The surface this nanobody covers on its target, an antibiotic biosynthesis monooxygenase from Kouleothrix sp., runs along a helical stretch, through a loop and onto a strand, with a second loop at one edge.

Target sequence: MIALTVSIEVLPEHIDAFIAATLANAHGARSEPGNLRFDVLRAEDNPQHFTLYEVYASAEALAAHRETPHYQRWLADVTPWMARPRTRVISQLLFFGDAAIH

Starting nanobody: QVQLVESGGGLVQAGGSLRLSCAASGFTDRILAYHWYRQAPGKEREWVAAIDTAGGSAHYADSVKGRFTISRDNAKNTVYLQMNSLKPEDTAVYYCNVRTEDPEGNQSQYWGQGTQVTVSA

Backbone model:
């Protein structure tokens, strides 16, 4: 299992559109057989800052996610709304606090 | 070698028009979007407009809506900014910005050298 943490800064004019597009991608991702978690977080002290926390069964599952129509639509829609390129950290999953939910 | 070549800046009277171009070459990663930013003397750089390379959806800062139009030609990897009804407050260095993604999903950005736009009363 691998975890992906994504940090995104959104241009102020596009926050509502970003939320809508990102929630649509989250629902699509949760239908993928290789996705185990997809959380969308908005920072309380900086409402332009978002974190996506994602868990995939494998590197191949993450690669498959990037091939989906819902991911490609999200990428095209939201990239113009980002103040800068998103950052990504791929992590080894040392503890999965929700592994009992299938 | 990645290159961004900006052109079309200059001196223009208030109410006039300019068209900026930015030609992108040498990119091996997929270009996802083009942005225009500007920076006036003594001010922070501000976002002006953006366009994606898929559907061509265009987006604008409130200060330029209705006056500026962003467009792109995917075949030429070129982005344009048509600036109409120019005001002295539009005086700035205008920067082209290109957003890319590699096959692993990592994003990068690239900046042009800037082109000066000066709007006189």
């Amino acid at each position: 299992m691998i975890a992906l943490t994504v940090s995104i800064e959104v241009l102020p004019e596009h926050i509502d559109a970003f939320i809508a597009a990102t929630l649509a991608n989250a629902h699509g991702a949760r239908s993928e057989p290789g996705n185990l978690r997809f959380d969308v977080l908005r920072a309380e002290d900086n409402p332009q800052h978002f974190t996506l926390y994602e868990v995939y069964a494998s590197a191949e599952a993450l690669a498959a996610h990037r091939e989906t129509p819902h991911y490609q639509r999200w990428l095209a829609d939201v990239t113009p709304w980002m103040a800068r390129p998103r950052t990504r950290v791929i992590s080894q999953l040392l503890f999965f606090g929700d592994a009992a939910i299938h | 070698q990645v290159q961004l070549v900006e052109s079309g800046g200059g001196l223009v009277q208030a109410g006039g028009s300019l068209r900026l171009s930015c030609a992108a070459s040498g990119f091996t990663d997929r270009i996802l979007a083009y942005h225009w930013y500007r920076q006036a003397p003594g001010k922070e750089r501000e976002w002006v407009a953006a366009i994606d390379t898929a559907g061509g959806s265009a987006h604008y800062a409130d200060s330029v809506k209705g006056r500026f139009t962003i467009s792109r030609d995917n075949a030429k990897n070129t982005v344009y900014l048509q600036m109409n009804s120019l005001k002295p407050e539009d005086t700035a260095v205008y920067y082209c910005n290109v957003r890319t993604e590699d096959p692993e999903g990592n994003q990068s950005q690239y900046w042009g050298q800037g082109t000066q736009v000066t709007v006189s009363a």

Numbering is sequential along each chain, with no antibody scheme. The target's helical stretch presents L75, A76, T79, P80 and W81, and its following loop and strand carry P85, R86 and R88. Every structure and binding effect here is computed rather than measured. Mutations are always in the binder, and each variant is built on and compared with the incumbent, the best design so far.

## Positions 101 and 106

What are E101D and N106D together likely to do to binding? They are predicted to enhance it greatly, and both carry forward.

In CDR3, N106 hydrogen-bonds to target R88, and D106 turns this into a salt bridge. E101 hydrogen-bonds to target Y71, pairs with R86 and packs against L75, whereas the shorter D101 only grazes L75. The new charge pair plausibly outweighs those losses, but neither mutation is tested alone.

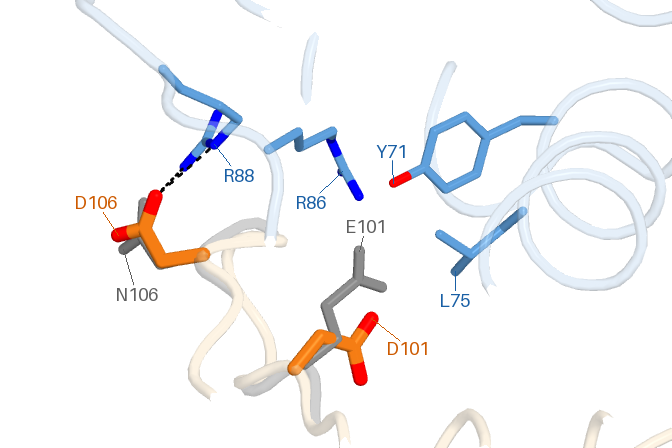
E101D and N106D near target Y71, L75, R86 and R88, with old side chains gray, new ones orange and target residues blue. The close-ups each come from a single predicted structure, whose polar contacts are dashed; a bond that most other predictions lack is treated as absent in the text.

## Position 58

Would you rate A58G as positive, negative or null for affinity? Positive, by prediction, and G58 joins the incumbent.

Neither residue at this CDR2 position keeps steady contact with the target. Elsewhere, binder A33 gains packing against target P80, and binder D52 against A76. Glycine's backbone freedom may let the loops settle closer, an indirect effect.

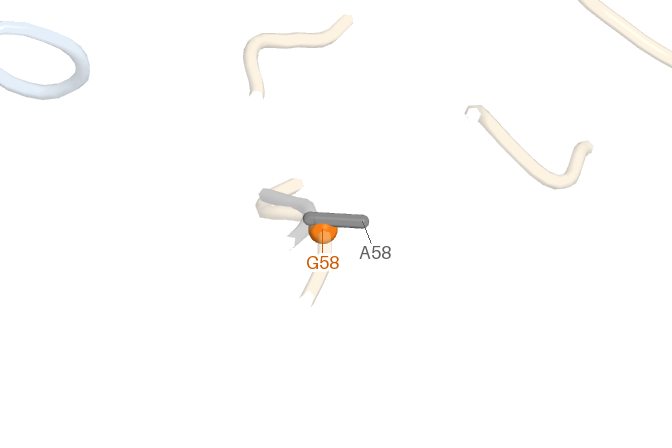
A58G, with no target residue close enough to draw.

## Position 54

Is A54G good or bad for binding? Very bad in the model, so A54 stays.

This CDR2 alanine only brushes target A76. Glycine loses that touch, and binder D52 also loses its packing against A76. The methyl group may steady the loop against the helix, so a glycine's value seems to depend on where it sits.

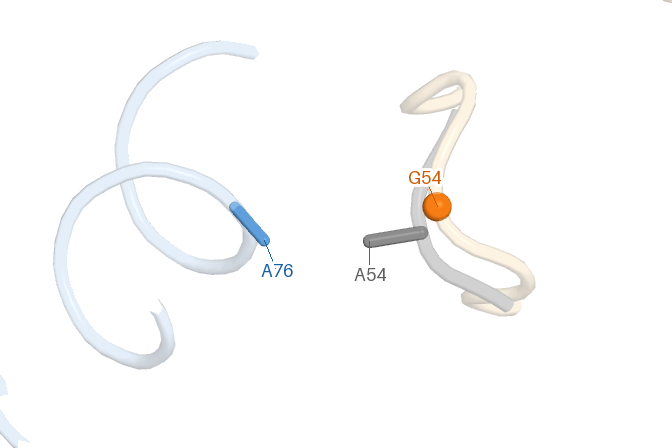
A54G beside target A76.

## Position 35

Does the H35S variant outperform the incumbent in binding? No, it is predicted to fall far short, and H35 remains.

The CDR1 histidine rests against target P80. With serine, the model cannot place the binder reliably, so there are no new contacts to read. A proline ring offers a nonpolar surface, which a small hydroxyl side chain probably leaves uncovered.

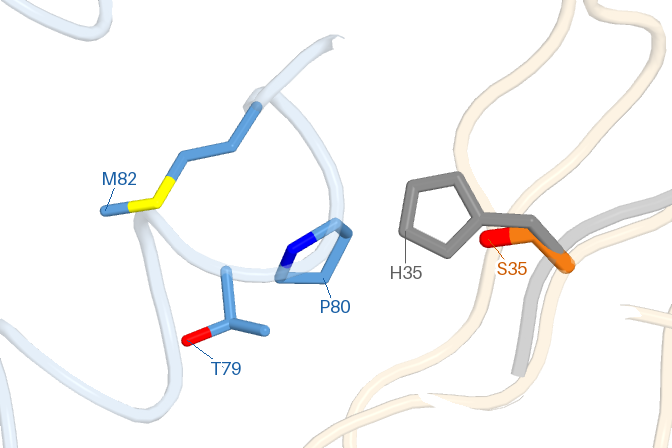
H35S laid onto the earlier design's pose, near target T79, P80 and M82.

## Positions 33 and 106

How would you characterise the impact of A33R and D106R on the bound state? The modelled complex is strongly destabilised, and neither is kept.

A33 in CDR1 fits against target T79 and P80, while D106 pairs with R88. The variant has no dependable pose. Arginine could crowd the first site and face a like charge at the second, and either might be enough.

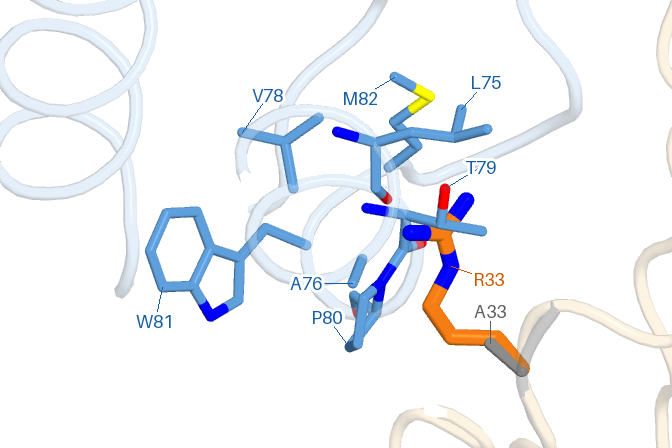
A33R laid onto the earlier design's pose, near target L75, A76, V78, T79, P80, W81 and M82.

## Position 59

What is H59F likely to do to binding? It is expected to diminish it sharply, so histidine stays.

H59 in CDR2 packs against target H14, P80 and W81 and hydrogen-bonds to W81. With phenylalanine, the binder's placement becomes uncertain. The larger ring is still aromatic but cannot make that hydrogen bond, suggesting that polarity or exact fit matters here.

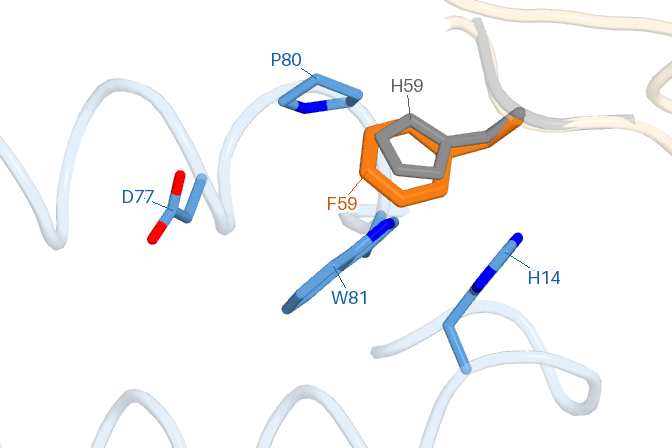
H59F laid onto the earlier design's pose, near target H14, D77, P80 and W81.

## Positions 30 and 105

Are R30G and G105R together positive, negative or null for affinity? Strongly negative, the prediction says, and the incumbent stands.

R30 in CDR1 hydrogen-bonds to target Q72, and the backbone of G105 in CDR3 bonds to R86 and R88. No trustworthy complex emerges for the variant. It removes the side chain that reaches Q72 and adds bulk and positive charge beside target arginines, and these effects cannot be separated.

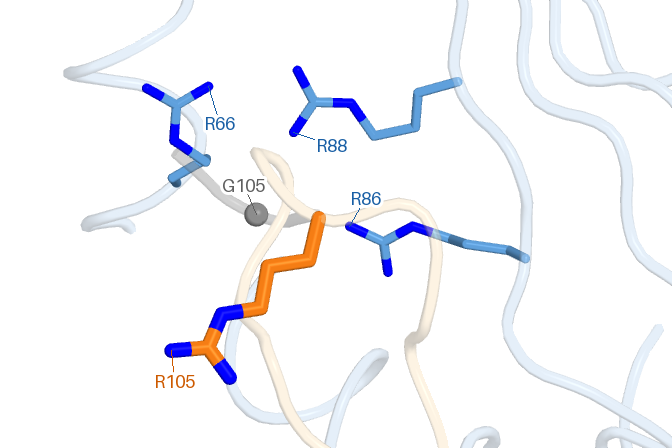
G105R laid onto the earlier design's pose, near target R66, R86 and R88.

## Positions 30 and 101

Are R30H and D101K good or bad for binding? Very bad, as computed, and both are dropped.

The incumbent's R30 reaches target Q72, and its D101 lightly touches L75. The variant finds no convincing position on the target. Histidine may be too short to reach Q72, while lysine reverses a charge near target R86.

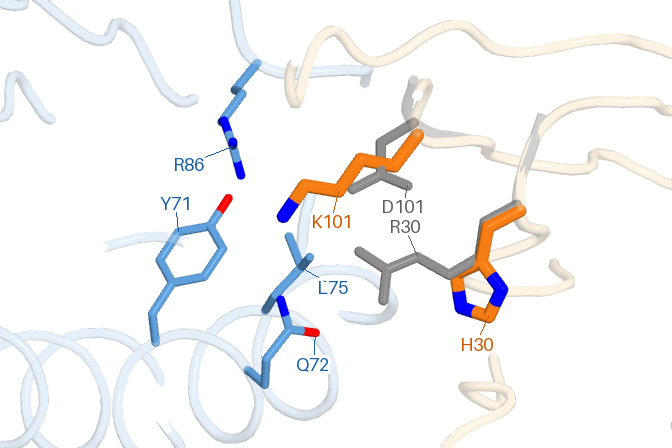
R30H and D101K laid onto the earlier design's pose, near target Y71, Q72, L75 and R86.

## Position 105

Does G105K improve on the incumbent's binding? No, its predicted binding is far weaker, and G105 stays.

This mutation alone leaves the pose unresolved. Glycine bonds to target R86 and R88 through its backbone, and may allow a turn or a close approach that a side chain obstructs. Lysine's positive charge could add repulsion.

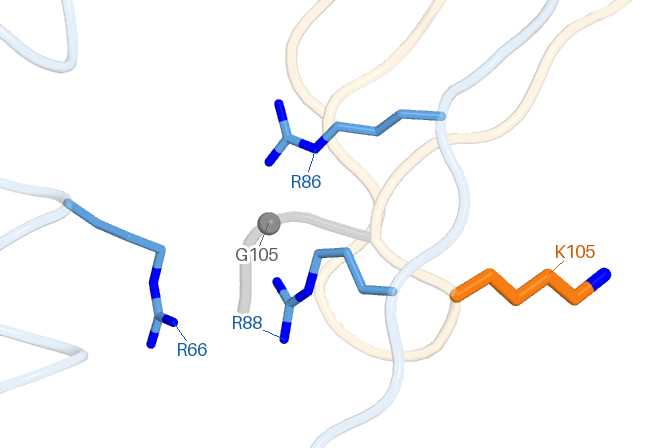
G105K laid onto the earlier design's pose, near target R66, R86 and R88.

## Position 50

What does A50G do to the bound state? It greatly destabilises it in the model, so A50 is retained.

A50 in CDR2 sets its methyl group against target P80. Without it, the binder cannot be placed with confidence. Glycine may open a gap beside the proline, loosen the binder's own strand, or both.

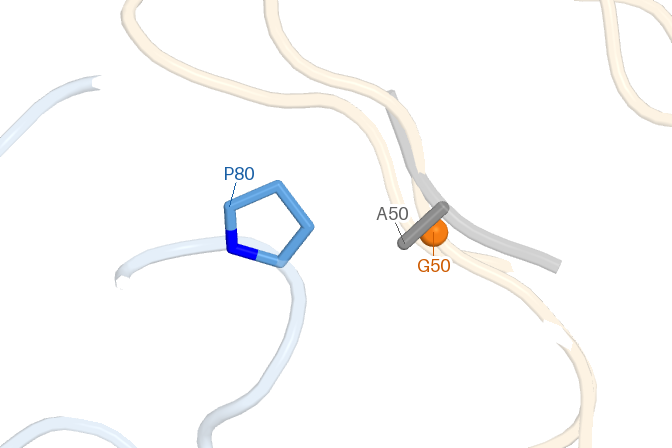
A50G beside target P80.

## Positions 51, 99 and 101

What are I51L, R99V and D101Q likely to do to binding? They are predicted to diminish it severely, and none carries forward.

I51 in CDR2 and D101 just skim target P80 and L75, respectively. R99 in CDR3 does much more, lying against T79, R84 and P85 and hydrogen-bonding to the backbone of M82 and A83. The variant yields no reliable pose. Valine has neither arginine's reach nor its donors, making it a natural suspect, though the other mutations may contribute.

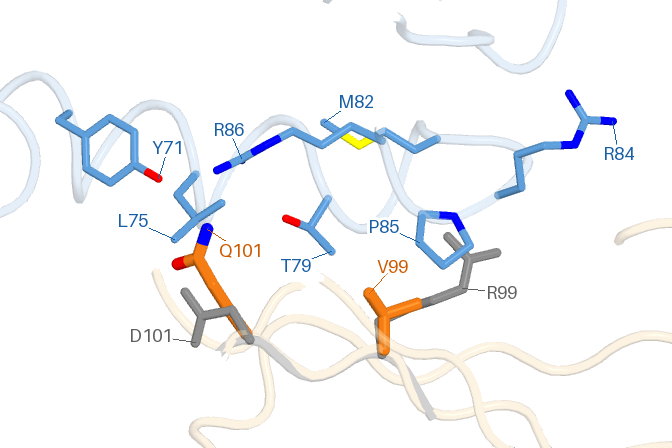
R99V and D101Q laid onto the earlier design's pose, near target Y71, L75, T79, M82, R84, P85 and R86.

## Positions 29, 52 and 109

How would you rate D29S, D52N and Q109E for affinity: positive, negative or null? Positive in the prediction, and all three enter the incumbent.

N52 keeps aspartate's packing against target A76 and P80 and adds a hydrogen bond to the A76 backbone. Its amide can donate to a carbonyl, which a charged carboxylate cannot. Position 29 in CDR1 has no steady target contact before or after, and position 109 in CDR3 packs against P85 either way. Binder Q107 loses its bond to the backbone of target R86. The new bond is an appealing explanation, but N52 is not tested alone.

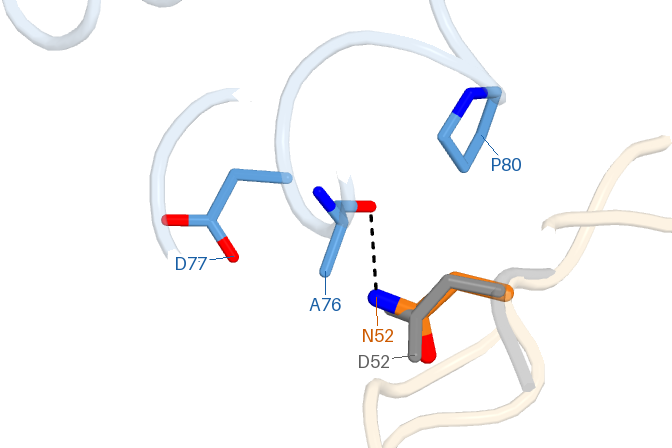
D52N beside target A76, D77 and P80.

## Positions 99 and 109

Are R99I and E109Q good or bad for binding? Bad, according to the model, so R99 and E109 remain.

I99 still packs against target T79 and P85, but loses arginine's contact with R84 and its bonds to the M82 and A83 backbone. Q109 touches P85 as glutamate does. Binder Q107 regains its bond to the R86 backbone, and the backbone of binder P103 gains one to target R66. These gains apparently fail to offset arginine's lost contacts, although reverting position 109 may also cost something.

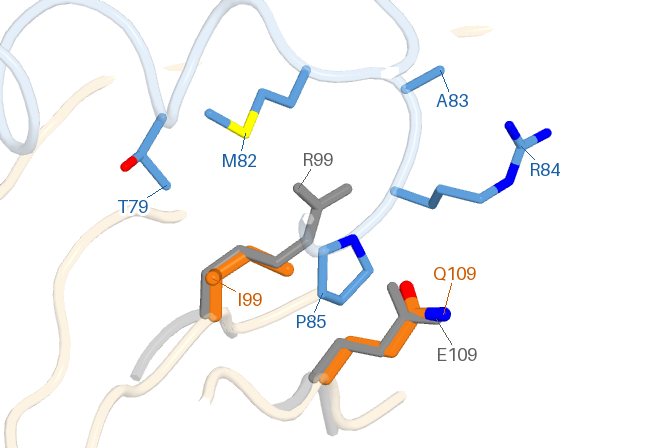
R99I and E109Q near target T79, M82, A83, R84 and P85.

## Positions 51, 52 and 105

Does a variant with I51L, N52H and G105S outperform the incumbent? No, it is predicted to bind far less well and is set aside.

I51 grazes target P80, N52 bonds to the A76 backbone, and G105 bonds to R86 and R88. The variant's binding mode is undetermined. Histidine may fit poorly against the helix, and even serine may be too much side chain at 105, but no single cause is established.

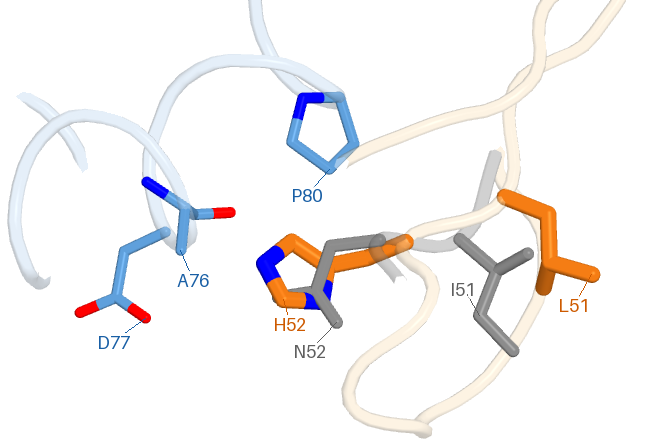
N52H and I51L near target A76, D77 and P80.

## Positions 32 and 105

How do L32N and G105D affect the bound state? The computed complex is heavily destabilised, and the incumbent holds.

L32 in CDR1 packs against target L75 and T79, a surface that polar asparagine probably suits less well. Aspartate at 105 might seem a match for target R86 and R88, yet no credible pose results. Every variant replacing G105 fares poorly whatever the charge, which suggests a backbone or space constraint, though only lysine is tested alone.

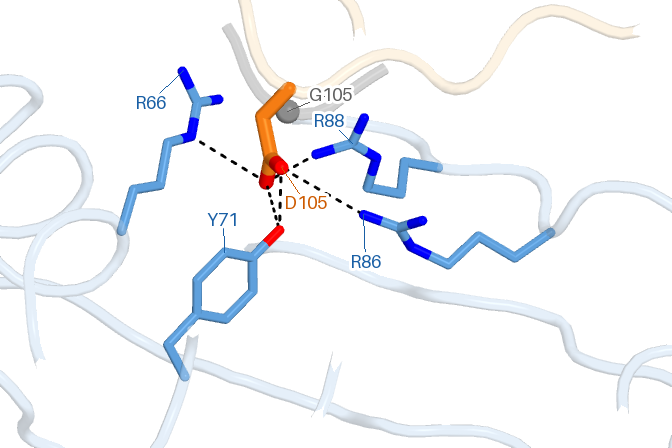
G105D near target R66, Y71, R86 and R88.

## Positions 35 and 50

What are H35R and A50I likely to do to binding? They are expected to diminish it greatly, and neither is adopted.

H35 and A50 both pack against target P80, and enlarging them leaves the model without a settled pose. Shrinking either one also does this, so the proline probably needs a closely matched cradle, although this pair cannot show which enlargement matters.

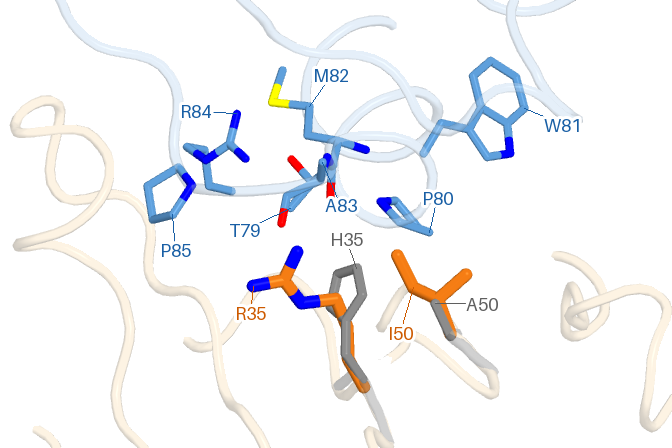
H35R and A50I laid onto the earlier design's pose, near target T79, P80, W81, M82, A83, R84 and P85.

## What the target wants

The best design overall carries D29S, D52N, A58G, E101D, N106D and Q109E. It is predicted to bind far better than the starting nanobody, with a confidently modelled interface.

Its sequence: QVQLVESGGGLVQAGGSLRLSCAASGFTSRILAYHWYRQAPGKEREWVAAINTAGGSGHYADSVKGRFTISRDNAKNTVYLQMNSLKPEDTAVYYCNVRTDDPEGDQSEYWGQGTQVTVSA

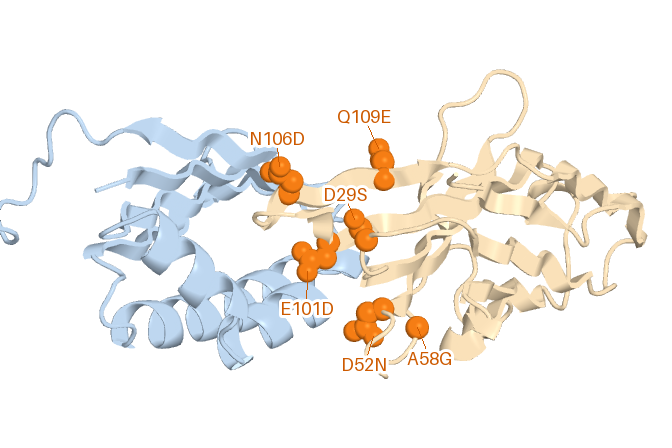
The whole final complex, with the target pale blue, the binder pale orange and side chains that differ from the start as orange spheres.

The predictions favor a snug fit around target P80, built from small A33 and A50 and the ring of H35. Along the helix, they favor nonpolar L32 against L75 and T79, long, polar R30 reaching Q72, an amide at 52 for the A76 backbone, and H59 bonding to W81. CDR2 does best with alanine at 54 and glycine at 58. Framework Y37 and W47 also touch the target but are never varied.

In CDR3, the predictions favor R99 reaching the target's M82 and A83 backbone, glycine at 105 beside R86 and R88, and an acid at 106 facing R88. The preferences at 30, 32, 33, 52, 99 and 106 rest on combined mutations and are less certain. What the models suggest avoiding is resizing the residues around P80, trading hydrogen-bonding H59 or R99 for nonpolar side chains, adding a side chain at 105, or bringing new positive charge toward the target's arginines.